The target is a biliverdin-producing heme oxygenase from Capsulimonas, a member of the enzyme family that opens the heme ring.

Target sequence: MSIELLRRETRQDHQRLEDRLDIHARCATARSYRRLLERFHGFYAPYEAALKRSASLLPDSLHWESRVRLPRLIDDLAAMGVPARQCERLARCPGAPRPETRAEILGCLYVTEGSTLGGQIIRRRIHEMYGSEAPPTAFFEGYGARTGSHWRALCAAIDGALLSPTEQEAMTRVAQGVFRTLETWLCDESPHEEFDA

The binder is a nanobody, starting from this sequence: QVQLVETGGGLVQAGGSLRLSCAASGNISSSWIIGWFRQAPGKQRELVAAIITSGSIRYADSVKGRFTISRDNTKGSVYLQMNSLKPEDTAVYYCAALSLRLWDPNNDYWGRGTQVTVSS

Numbering runs sequentially along each chain and follows no antibody scheme. The site is mostly helical. Target residues H14, L17, E18, V111, G114, S115, F179 and L182 form a pocket, with I23, I122, R125 and F140 nearby, and the nanobody's CDR3 lies across this region. Target H24 and M129 offer an adjoining surface for CDR1, CDR2 and a little of the framework. All structures and binding effects here are inferred by computation, not observed in experiments. Each step mutates the working design, meaning the best one so far.

## Step 1: T53V

Binder T53, in CDR2, only grazes target D22, and T53V replaces its hydroxyl with a methyl. The predicted effect is neutral, so threonine stays. The valine rests against target H24, which also gains a backbone hydrogen bond with binder S31, but these additions bring no clear advantage.

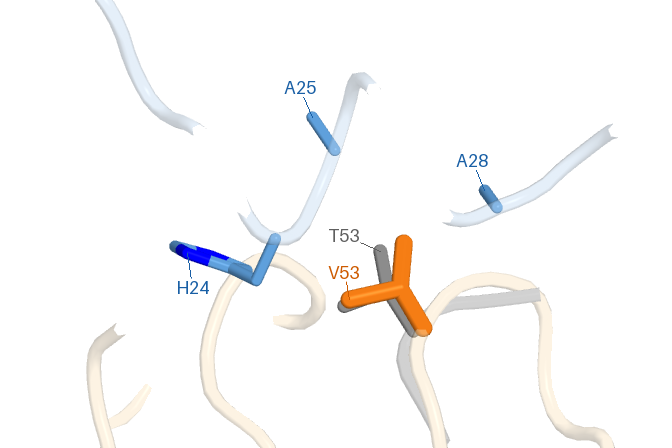
T53V near target H24, A25 and A28, with the old binder laid onto the new pose, the old side chain gray, the new one orange and target residues blue. Only one of the repeated predictions is pictured each time, with dashes for its possible hydrogen bonds; the text follows the consensus of the predictions, so the two can differ.

## Step 2: R58N

R58N shortens a CDR2 arginine that lies against target M129 and hydrogen-bonds to its backbone. The prediction hardly moves, and the mutation is dropped. Asparagine just brushes target M129 and Y130. Elsewhere, binder S31 and T53 gain hydrogen bonds to target H24, while binder D104 loses its backbone bond to target E18. The gains and losses may cancel.

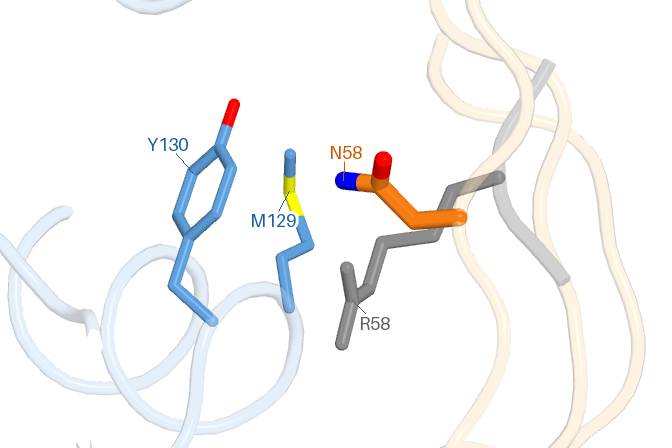
R58N beside target M129 and Y130.

## Step 3: W32F

Binder W32, in CDR1, has no lasting contact with the target, and W32F gives it a smaller aromatic ring. The predicted effect is positive, and W32F joins the working design. The phenylalanine only skims target H24, but its neighbour S31 gains a backbone hydrogen bond to that histidine. Since the same bond appeared in both neutral steps, it is unlikely to be the whole explanation. Perhaps the smaller ring lets CDR1 settle more comfortably.

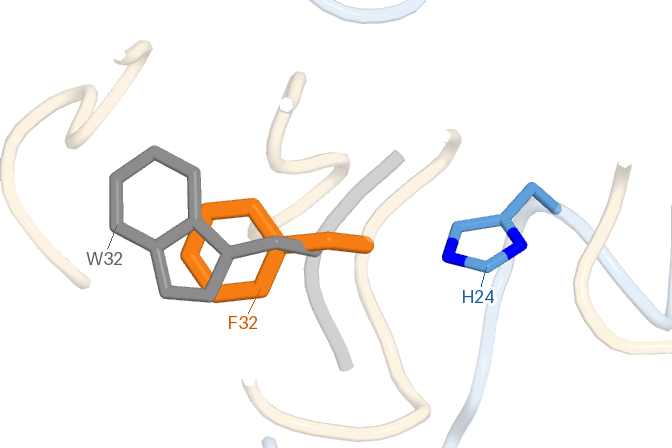
W32F beside target H24.

## Step 4: W103F

Binder W103, in CDR3, fills the pocket lined by target H14, L17, E18, V111, G114, S115, F179 and L182. It also hydrogen-bonds to the V111 backbone and makes a backbone bond with E18. For W103F, the predicted effect is strongly negative, and tryptophan is retained.

Phenylalanine still occupies the pocket, but loses target G114, L182 and the bond to V111. A new backbone bond with target H14 does not compensate, nor do added contacts from binder L102 to target L21 and F40. The pocket probably needs both the bulk of the indole and its NH donor.

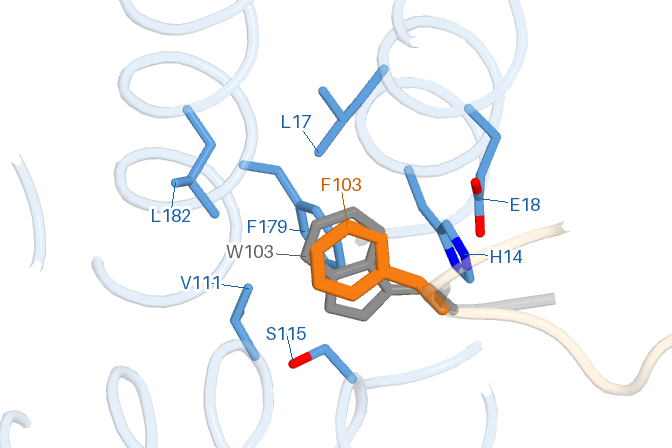
W103F among target H14, L17, E18, V111, S115, F179 and L182.

## Step 5: S31D

S31D puts an acid at the CDR1 position that now makes a backbone hydrogen bond with target H24. The predicted result is essentially unchanged, and serine remains. The bond survives, as a main-chain interaction can. The new carboxylate sits close to target D22, but these like charges seem tolerable.

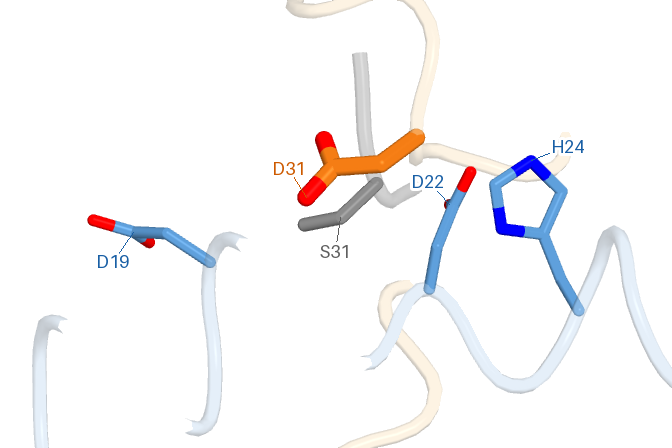
S31D near target D19, D22 and H24.

## Step 6: L102S

Binder L102, in CDR3, nestles among target I23, S115, I122 and F140 and makes a backbone hydrogen bond with E18. L102S has a large negative predicted effect and is discarded. The variant cannot be placed reliably on the target, so its contacts cannot be read. A small polar side chain would presumably leave this mostly hydrophobic hollow unfilled.

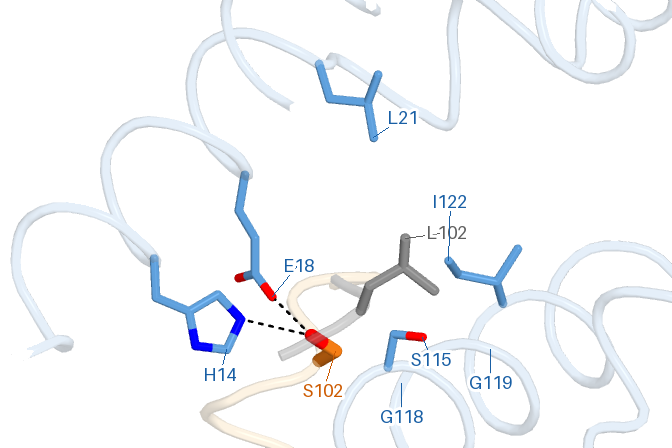
L102S with target H14, E18, L21, S115, G118, G119 and I122.

## Step 7: R58Y

In the current working design, binder R58 bonds to the backbone of target M129, lies against M129 and Y130, and forms a salt bridge with E133. With R58Y, the predicted effect is sharply negative, so arginine stays.

Tyrosine keeps only the backbone hydrogen bond, and binder A50 loses contact with target M129. The missing salt bridge and packing may matter, although asparagine was tolerated here before that bridge appeared. A rigid aromatic ring may also simply fit this spot poorly.

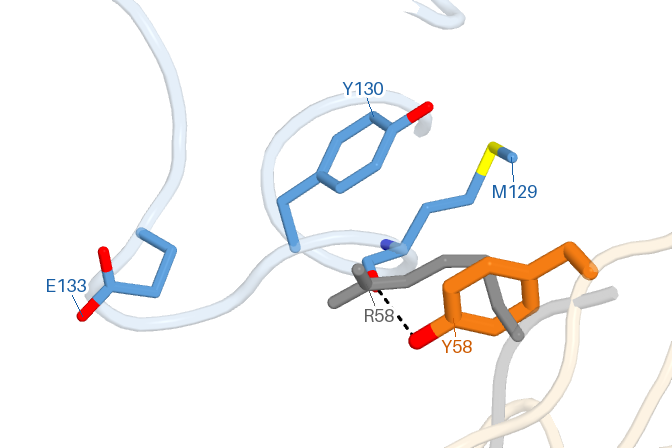
R58Y beside target M129, Y130 and E133.

## Step 8: D108I

Binder D108, late in CDR3, forms a salt bridge with target R125, and D108I makes it hydrophobic. The predicted effect is negative, and the mutation is set aside. Isoleucine leans against R125 but gives its guanidinium group no polar partner, which is the likely cost. Binder A50 again loses target M129.

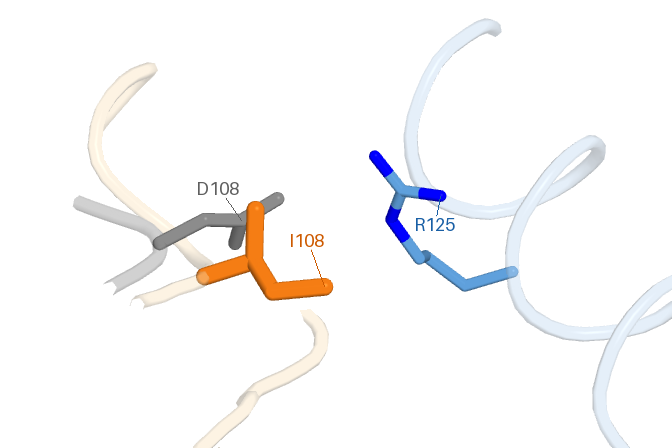
D108I beside target R125.

## Step 9: D108Q

D108Q replaces the same salt-bridging aspartate with an uncharged amide. Here the predicted effect is neutral, and the working design keeps aspartate. Glutamine hydrogen-bonds to target R125, suggesting that a polar partner suffices without a full charge. The contact between binder A50 and target M129 disappears here too, so its loss is a poor explanation for the earlier setbacks.

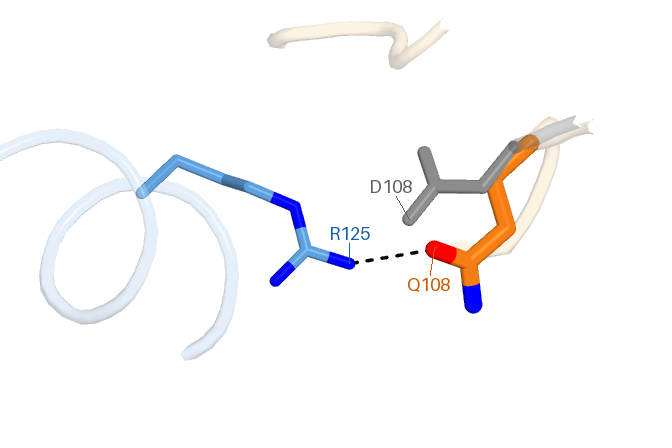
D108Q beside target R125.

## Step 10: L102Q

L102Q puts a longer, polar side chain in place of the CDR3 leucine that contacts target I23, S115, I122 and F140. The predicted effect is heavily negative, and leucine is kept. No trustworthy binding arrangement emerges. Glutamine is much nearer leucine's size than serine is, so the hollow appears to need hydrophobic character as well as volume.

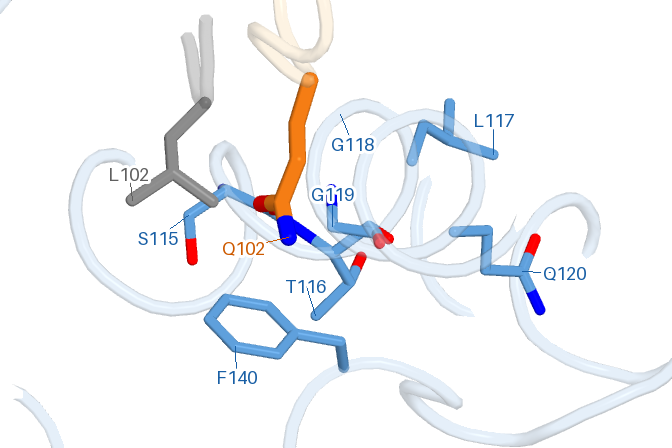
L102Q laid onto the earlier design's pose, with target S115, T116, L117, G118, G119, Q120 and F140.

## Step 11: L102T

L102T swaps that leucine, seated against target I23, I122 and F140, for a short, branched residue. A strongly negative predicted effect rules it out, and the nanobody's placement is again uncertain. Threonine's methyl probably cannot reproduce leucine's reach, and its hydroxyl would be costly to bury.

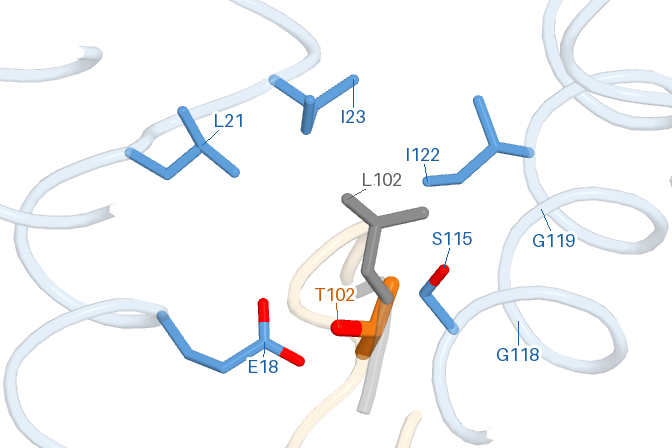
L102T laid onto the earlier design's pose, with target E18, L21, I23, S115, G118, G119 and I122.

## Step 12: G55R

G55R adds a long, charged side chain at a CDR2 glycine that makes no consistent contact with the target. The predicted effect is positive, and the working design becomes W32F+G55R. The arginine finds no stable partner on the target either, and binder A50 loses target M129. The contacts do not explain this gain.

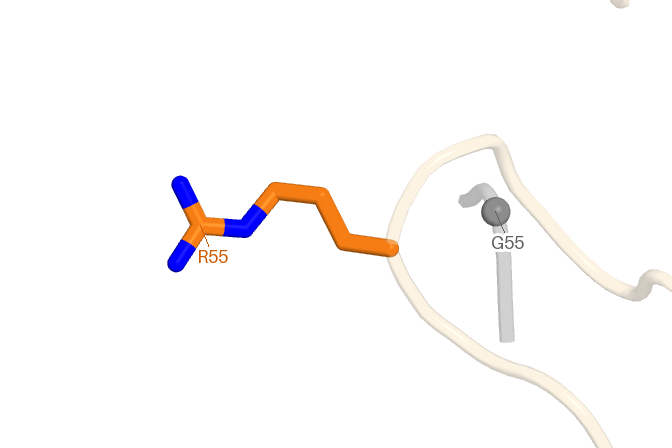
G55R, with no target residue close enough to be drawn.

## Step 13: N107I

Binder N107, in CDR3, has no persistent contact with the target, and N107I makes it branched and hydrophobic. The prediction shifts in the positive direction, so the mutation is carried forward.

Isoleucine also stays clear of the target, but contacts change along the loop. Binder D104 gains a hydrogen bond to target H14, contact with Q15 and a backbone bond with E18, while binder P105 leaves target G118 and I121. The benefit may therefore be indirect, through the way CDR3 sits.

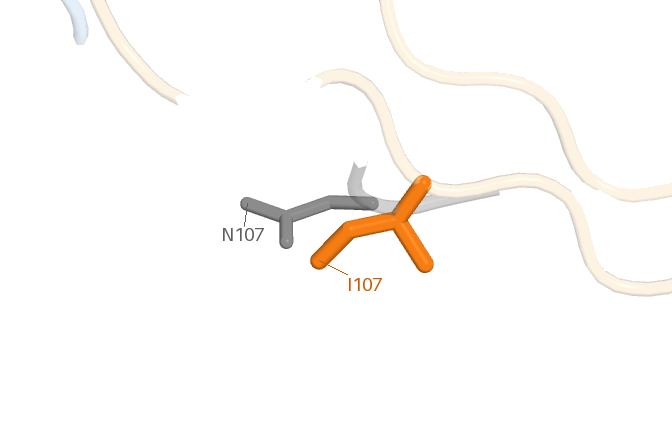
N107I, with no target residue near enough to be shown.

## Step 14: R101K

Binder R101, in CDR3, lies along target E18 and forms a salt bridge with D19. R101K makes no appreciable predicted difference and is not adopted. Lysine preserves both interactions, although binder W103 loses its packing against target E18. Either long, positively charged side chain seems to suit this acidic patch.

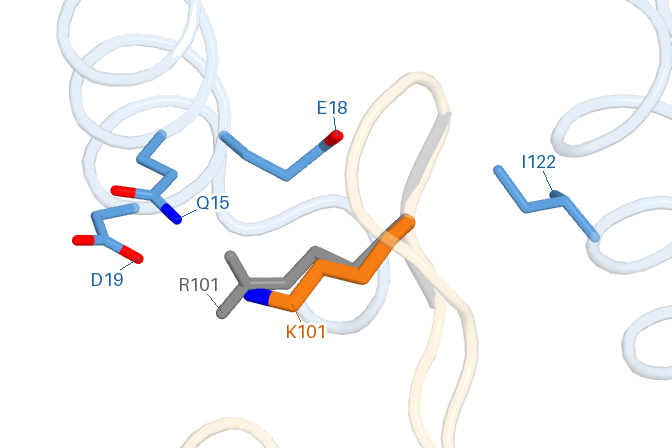
R101K near target Q15, E18, D19 and I122.

## Step 15: W103N

W103N substitutes a small amide for the CDR3 tryptophan that spans the pocket from target H14 to L182. The predicted effect is severely negative, and tryptophan stays.

The nanobody shifts, leaving asparagine in glancing contact with target I121. Binder S30, S31 and I52 lose their backbone bonds with target H24, and new contacts, such as binder I33 against target R125, do not make up the loss. Together with W103F, this suggests that the indole anchors the interface and that neither a smaller ring nor a small hydrogen-bond donor can replace it.

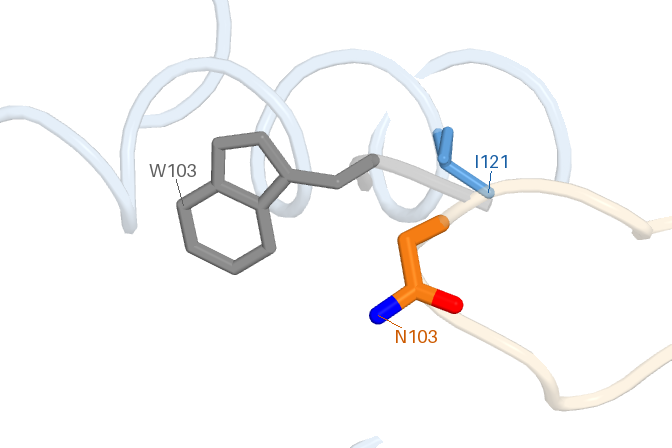
W103N near target I121, with the old binder laid onto the new pose.

## The final design

The best design is W32F+G55R+N107I, and its predicted effect relative to the start is strongly positive.

Final sequence: QVQLVETGGGLVQAGGSLRLSCAASGNISSSFIIGWFRQAPGKQRELVAAIITSRSIRYADSVKGRFTISRDNTKGSVYLQMNSLKPEDTAVYYCAALSLRLWDPNIDYWGRGTQVTVSS

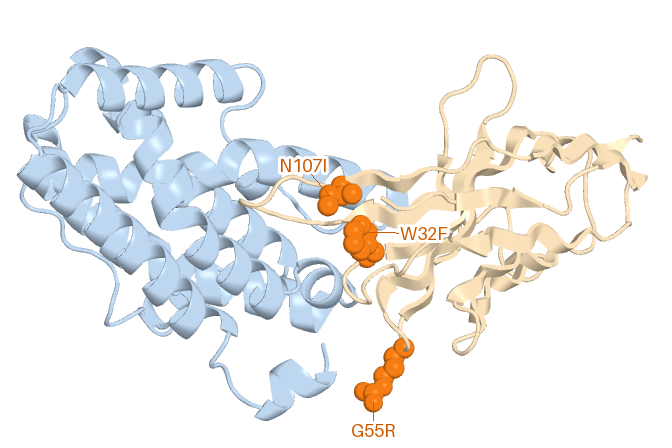
The whole final complex, with the target pale blue, the binder pale orange and the side chains of W32F+G55R+N107I as orange spheres.

## What this target wants

The predictions favor a CDR3 built around binder L102 and W103. Leucine fills the hollow by target I23, I122 and F140, while tryptophan fills the adjacent pocket and hydrogen-bonds to the target V111 backbone. Avoid polar replacements for the leucine and smaller ones for the tryptophan.

Around this core, they favor arginine or lysine at binder 101, facing target D19, and a hydrogen-bond acceptor such as aspartate or glutamine at binder 108, facing target R125. Isoleucine at 108 fares worse. Arginine at binder 58 suits target M129, Y130 and E133; asparagine is tolerated in the starting design, but tyrosine should be avoided. Backbone bonds from binder S30, S31 and I52 hold target H24.

The predicted gains come from binder F32, R55 and I107, which touch the target little or not at all. The predictions thus favor preserving the buried anchors and varying nearby loop positions, which may influence how the contacting residues meet the target.